# Minibinder design review: a Streptomyces ricin B lectin domain-containing protein

The target was a ricin B lectin domain-containing protein from Streptomyces, possibly a single domain of it.

Target sequence: MVTLAAVTQQVAIAGDATAASSYVLRGWKNVATGYCLDSNAAGDVYTRPCSSGVNNFQRWKVSLTGAVEDYRFFELQNYATGLCLESNAWNAVYTHACTRGNNQTWVSRKLDHGYIFTNNATSKVLDSNADQKVYTHGYNAGNFQQWISLNY

Starting binder sequence: SVAELLMLVKKNFSDPKDIRIMADYLFDLANEMVAKNGAPSEEDFKIVKEELLKKIEEYKKSQ

Predicted structure:
Amino acid sequence: MVTLAAVTQQVAIAGDATAASSYVLRGWKNVATGYCLDSNAAGDVYTRPCSSGVNNFQRWKVSLTGAVEDYRFFELQNYATGLCLESNAWNAVYTHACTRGNNQTWVSRKLDHGYIFTNNATSKVLDSNADQKVYTHGYNAGNFQQWISLNY
Amino acid sequence: SVAELLMLVKKNFSDPKDIRIMADYLFDLANEMVAKNGAPSEEDFKIVKEELLKKIEEYKKSQ
């Protein structure tokens, strides 16, 4: 099984209070729809057809902040805008200035078809639909909640 | 936060298998919390933590 550690560079040295800042760049394709996680300078988040060329709005800096076995804790920063993926108690997903806060920390685990991303603050899972909307929802193991890593 | 509860599980065990079992239980608790409450509060996370610690102790005794 390919772990998130194999997709992302190992970050923090165990026991070090200062977080390492290494990262990798990834696209995230929704298993159910085949669309890629995308954003804009206004902070809107949605999915769009995965770009065949370089599209920095569909590239996300994955910065590991911790790990427990197969679970990875990380931030997702849009490469084009520099804004971090965030969610809240109202299920909205958007990007905002990076804070290292719990609402901008995501916990991933690999499932059968892809990775799920659980919001650290809300316990809800990054989700999408056929209308290209992105939000969080309670975990359901469905393909709309699973994301495939793309090497950009 | 979910990551804090995962770290709590890690602190209680040295065997990766035990950590994975209890982390899976943590996510079951968290999923139930979201299903019942919608938007989890700090109090909801406290309840999950208490239940998790109880399950950790029960699991250790069964080993």

All structures and effects on binding were predicted computationally, not measured.

## Trial 1: p.Gly38Glu

Under p.Gly38Glu, the binder's predicted affinity moved upward, making this the running best. Loop residue Gly38 had hydrogen-bonded through its backbone to target Lys124, which glutamate only grazed. Binder Asn37 took over that bond, bonded to the backbone of target Gly138 and met His137, while binder Phe45 left target Ala121. The gain may have reflected loop rearrangement more than charge pairing.

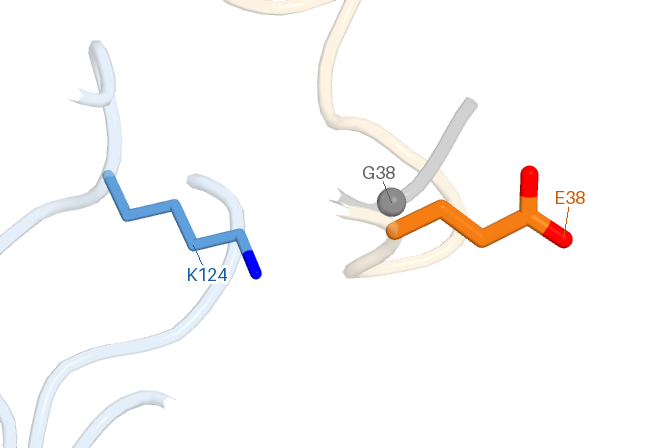
The p.Gly38Glu site beside target Lys124, with the old residue gray, the new orange and the target blue. The close-ups each come from a single predicted structure, whose polar contacts are dashed; some don't hold up in repeat predictions, and the text doesn't count them.

## Trial 2: p.Phe27Leu

In the prediction, p.Phe27Leu probably impaired binding. Phe27, on helix 2, had rested against target Tyr71 and Thr118; leucine reached only Tyr71. Binder Arg20 and Asn37 also lost contacts. Leucine's forked tip may have fitted beside the tyrosine less well than a flat ring.

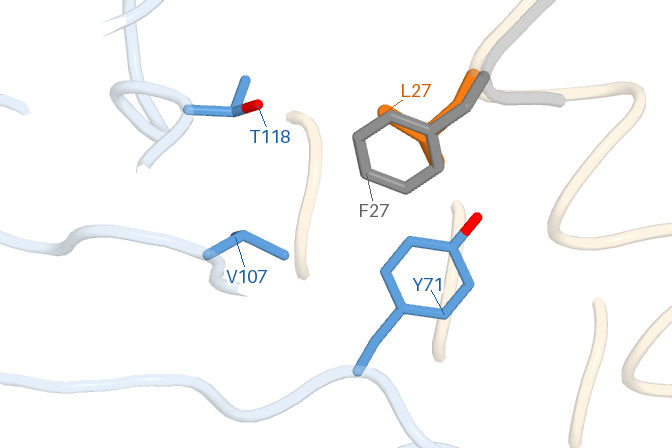
The p.Phe27Leu site with target Tyr71, Val107 and Thr118.

## Trial 3: p.Phe27Met

With p.Phe27Met in place, the binder was predicted to outperform the running best, and replaced it. Methionine kept both target partners, Tyr71 and Thr118, although binder Asn37 lost its recently gained contacts. A flexible, unbranched hydrophobic chain plausibly followed this surface better than the ring.

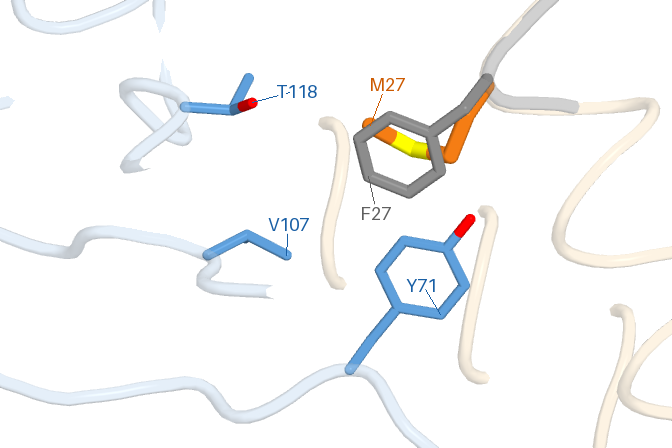
Target Tyr71, Val107 and Thr118 around p.Phe27Met.

## Trial 4: p.Val34Ala

Under p.Val34Ala, computed affinity stayed about level, and valine was retained. Alanine at this helix 2 position still met target Ser123 and Lys124, and binder Phe45 regained target Ala121. Valine's extra bulk appeared dispensable.

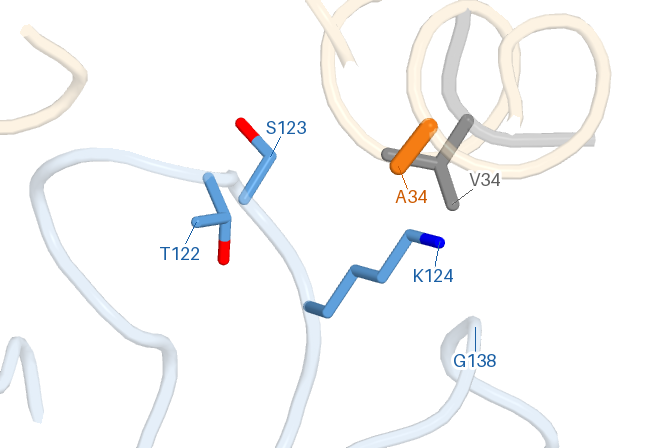
The p.Val34Ala site with target Ser123 and Lys124.

## Trial 5: p.Ile19Arg

The substitution p.Ile19Arg was predicted to impair binding. Ile19, on helix 2, had lain against target Glu69. Arginine added a salt bridge there, but binder Arg20 gave up its own bridge and packing with Glu69 and paired with target Asp70. The neighboring arginines may have competed for one carboxylate.

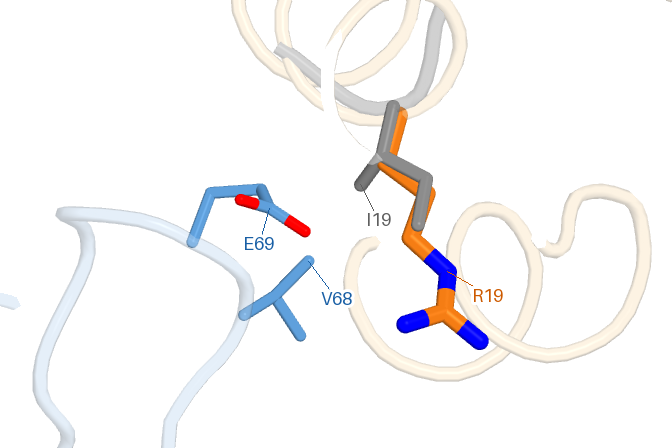
Target Val68 and Glu69 beside p.Ile19Arg.

## Trial 6: p.Ala30Leu

With p.Ala30Leu in place, the modelled binder outperformed the running best and was carried forward. Both residues, on helix 2, only brushed target Ser123. Binder Phe45 gained contact with that serine, while binder Met27 lost target Thr118. Leucine may have adjusted packing between the helices; its direct contacts did not explain the gain.

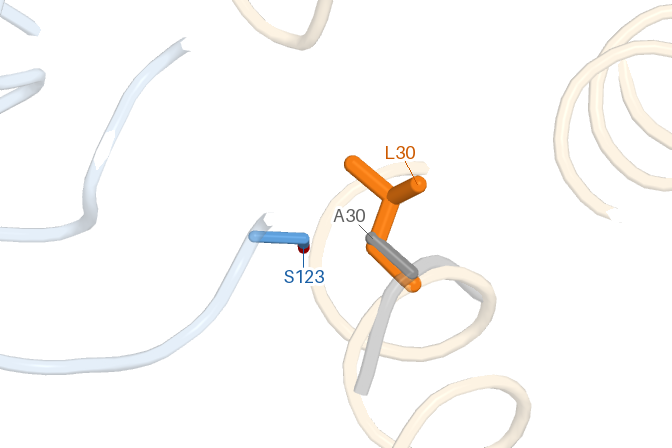
The p.Ala30Leu site with target Ser123.

## Trial 7: p.Ile19His

Under p.Ile19His, predicted affinity moved downward. Histidine stayed against target Glu69 and added a hydrogen bond, while binder Met7 lost target Val68. Taken with the arginine result, this suggested that a new polar bond did not repay the loss of isoleucine's nonpolar shape.

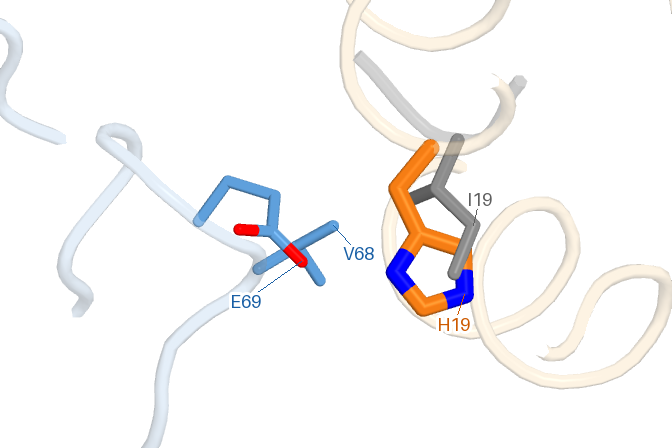
Target Val68 and Glu69 beside p.Ile19His.

## Trial 8: p.Val34Ile

As modelled, p.Val34Ile probably made little difference to binding, and it was not kept. Isoleucine touched target Ser123 and Lys124 just as valine had, so the extra carbon found no new partner.

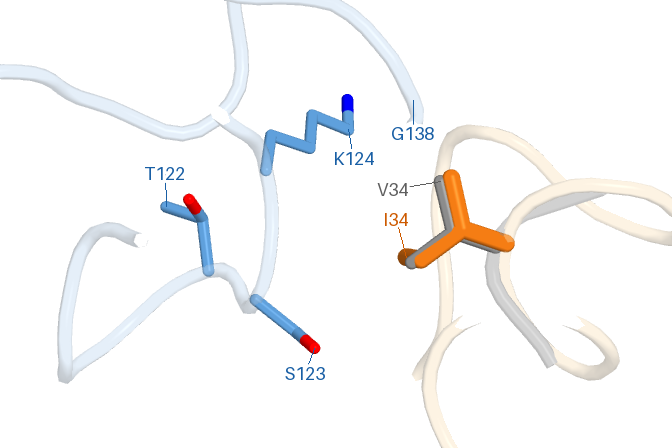
The p.Val34Ile site with target Ser123 and Lys124.

## Trial 9: p.Glu38Gly

With the reversion p.Glu38Gly in place, predicted binding roughly matched the running best, which kept glutamate. Glu38 had by then formed a backbone hydrogen bond to target Lys124; glycine only skimmed that residue. Binder Phe45 left target Ser123, but binder Ala39 and Pro40 settled against the target's Thr122–Ser123 stretch, perhaps compensating. Glutamate's earlier advantage seemed to depend on the surrounding sequence.

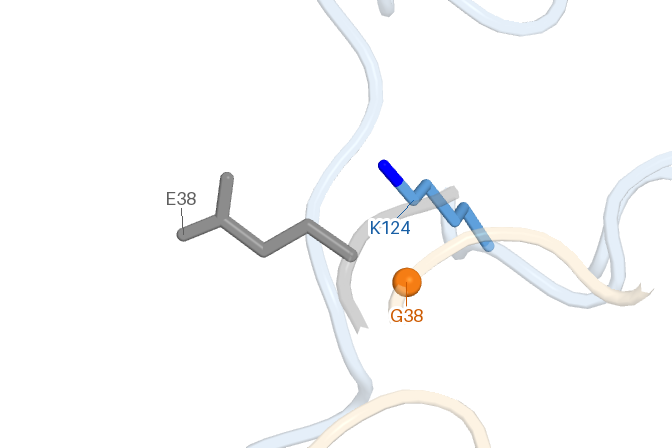
Target Lys124 beside p.Glu38Gly.

## Trial 10: p.Val2Ile

Under p.Val2Ile, computed affinity hardly moved, and valine stayed. At the start of helix 1, isoleucine preserved the backbone hydrogen bonds to target Asn120 and the packing with Val107, Asn120 and Ser123. It also reached target Thr118, without evident benefit.

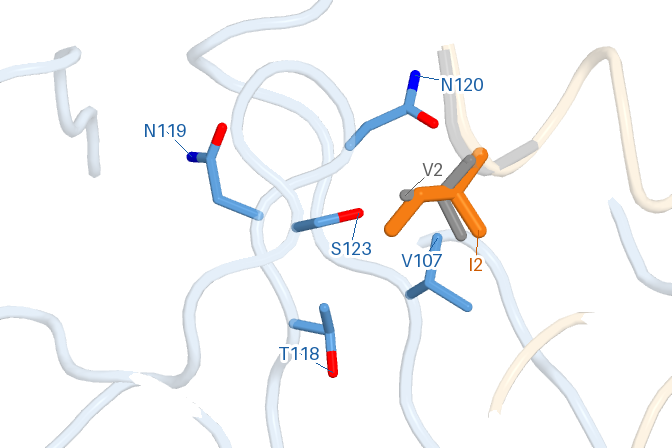
The p.Val2Ile site with target Val107, Thr118, Asn120 and Ser123.

## Trial 11: p.Ser1Gln

The substitution p.Ser1Gln was predicted to make little difference to binding and was set aside. The terminal serine had leaned on target Asn120; glutamine made a backbone hydrogen bond there and touched target Ala121. A mobile chain end may have gained little from the exchange.

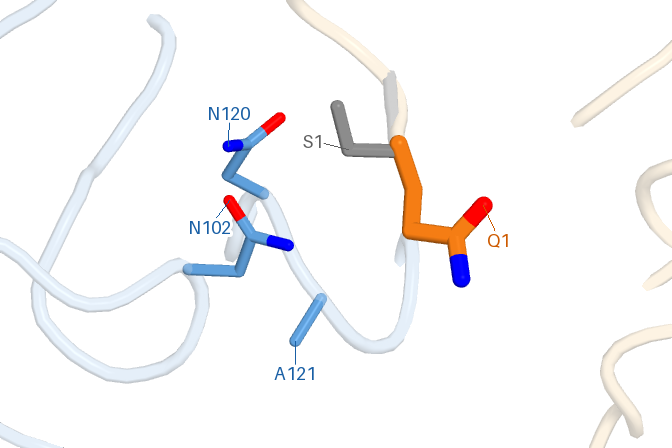
Target Asn102, Asn120 and Ala121 around p.Ser1Gln.

## Trial 12: p.Val34Ala

With p.Val34Ala in place, now alongside binder Leu30, the design approximately matched the running best in predicted binding and was not adopted. Alanine retained target Ser123 and Lys124. That lysine gained backbone hydrogen bonds from binder Ala34 and Asn37 and contact with binder Pro40, yet these additions brought no clear advantage.

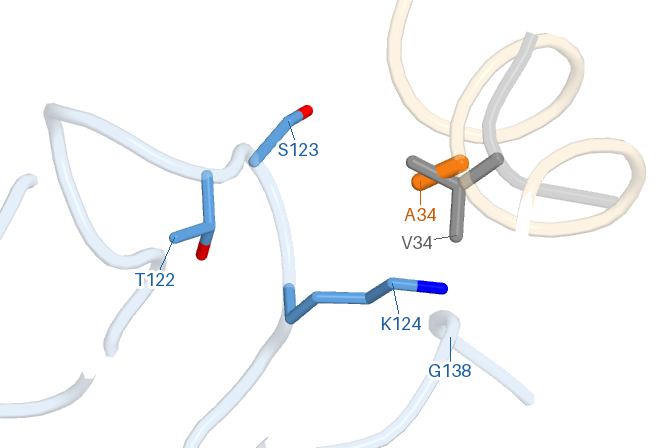
Target Ser123 and Lys124 beside p.Val34Ala.

## Trial 13: p.Asn31Val

Under p.Asn31Val, modelled affinity held about steady, and asparagine remained. Both side chains lay against target Tyr139 from helix 2, suggesting that this contact did not depend on the amide.

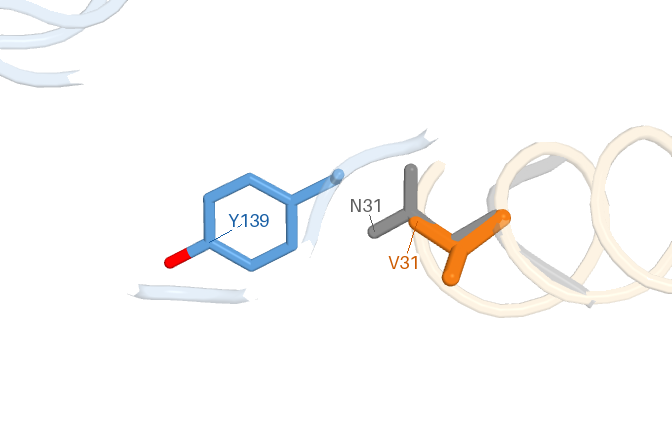
The p.Asn31Val site with target Tyr139.

## Trial 14: p.Ala3Thr

In the prediction, p.Ala3Thr probably left binding much the same, and it was not kept. On helix 1, threonine preserved alanine's contact with target Phe73 and backbone bond to Asn120, adding packing and another hydrogen bond with Asn120. Binder Met7 lost target Val68, possibly offsetting those gains.

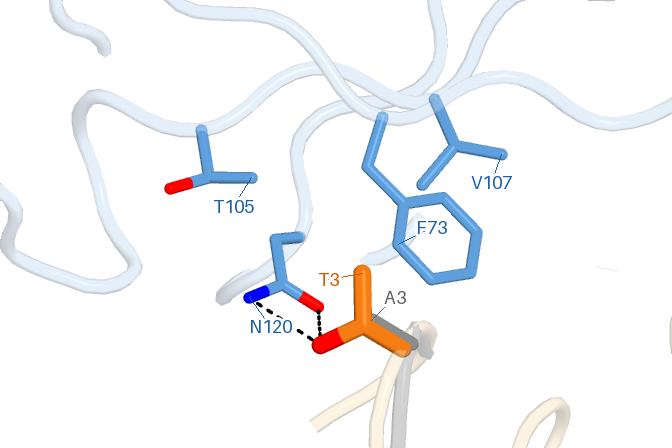
Target Phe73 and Asn120 around p.Ala3Thr.

## Trial 15: p.Met27Leu

With p.Met27Leu in place, the binder was predicted to underperform the running best. Both residues touched target Tyr71, and binder Leu30 gained packing with target Ser123, so the contacts did not explain the decline. Leucine had now trailed both phenylalanine and methionine here, which suggested a problem of shape.

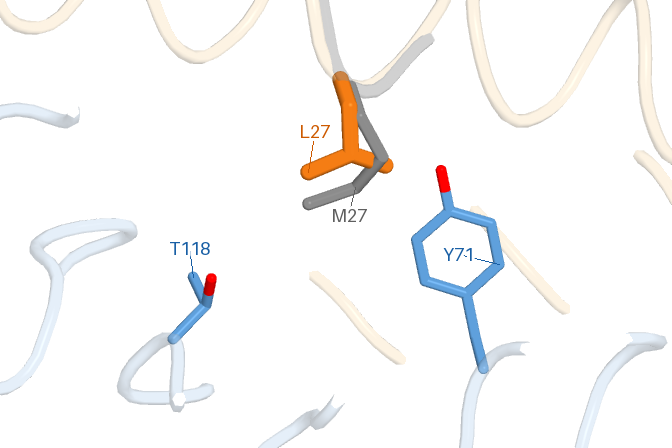
The p.Met27Leu site with target Tyr71 and Thr118.

## Trial 16: p.Ala3Leu

Under p.Ala3Leu, expected affinity moved downward. Leucine kept alanine's interactions with target Phe73 and Asn120, but binder Met7, a helical turn away, lost target Val68 and Phe73. The longer side chain may have propped that part of helix 1 off the surface.

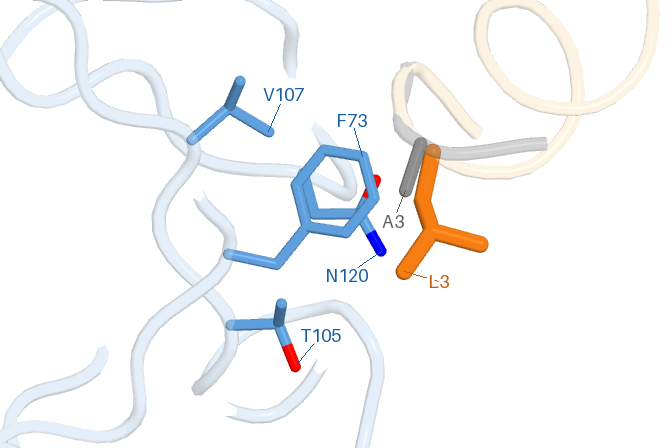
The p.Ala3Leu site with target Phe73 and Asn120.

## Trial 17: p.Ala3Val

As computed, p.Ala3Val probably made no real difference to binding, and alanine stayed. Valine kept alanine's contacts and also leaned on target Asn120, to which binder Ser1 gained a hydrogen bond. Binder Met7 lost target Val68 but held Phe73, as with threonine, which may explain why these compact residues were tolerated.

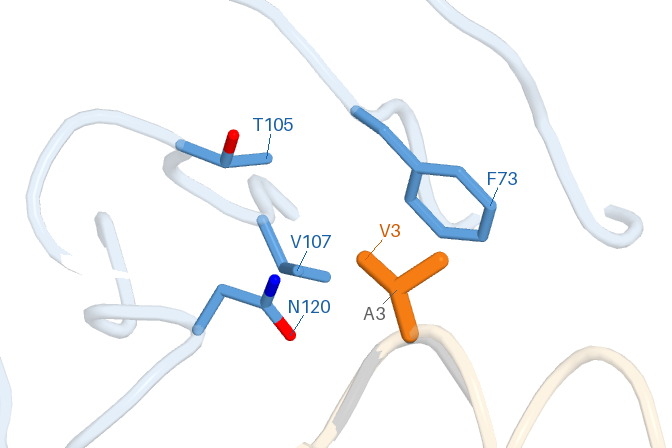
Target Phe73 and Asn120 around p.Ala3Val.

## Trial 18: p.Ala23Pro

With p.Ala23Pro in place, predicted binding fell far below the running best. Ala23 had sat against target Tyr71, whereas the variant could not be placed reliably on the target. Proline lacks the backbone amide hydrogen needed within a helix and may have distorted helix 2.

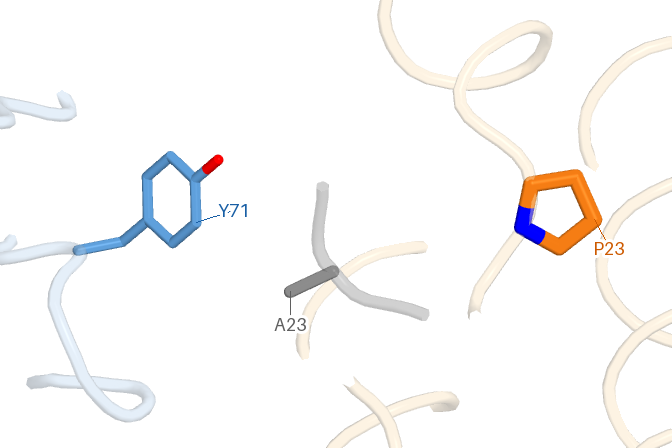
The p.Ala23Pro variant laid onto the earlier design's pose, beside target Tyr71.

## The final design

The overall best carried p.Phe27Met + p.Ala30Leu + p.Gly38Glu. Its predicted binding was far better than the starting design's, and its interface was modelled with confidence.

Final binder sequence: SVAELLMLVKKNFSDPKDIRIMADYLMDLLNEMVAKNEAPSEEDFKIVKEELLKKIEEYKKSQ

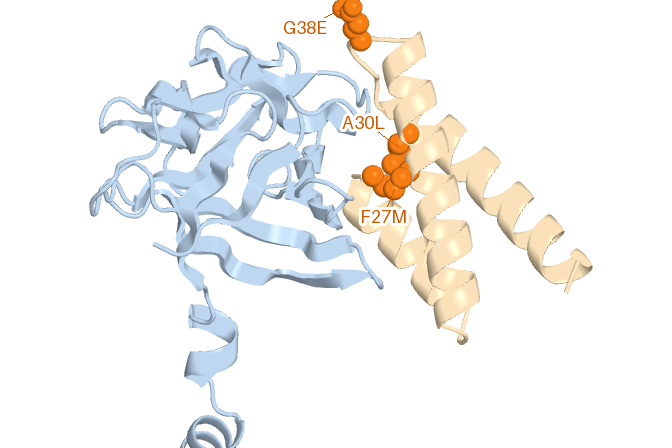
The final complex, with the target pale blue, the binder pale orange and side chains that differ from the start as orange spheres.

## What the predictions favored

On helix 1, the predictions favored binder positions 2 and 3 presenting their backbones to target Asn120, with valine or isoleucine at 2 and compact alanine, threonine or valine at 3. Hydrophobic binder Leu6 and Met7, neither varied, covered target Val68 and Phe73.

On helix 2, they favored nonpolar Ile19 against target Glu69, and helix-compatible Ala23 and flexible Met27 against target Tyr71. Binder Arg20 paired with target Glu69, and binder Asp24 with target Arg109 and Tyr71, though neither position was varied. Leucine was preferred to alanine at binder position 30, perhaps indirectly.

Binder positions 1, 31 and 34 tolerated the alternatives tried, and Glu38 helped early but later appeared replaceable. The choices to avoid in the binder, by these predictions, were leucine at 3 or 27, arginine or histidine at 19 and, above all, proline at 23.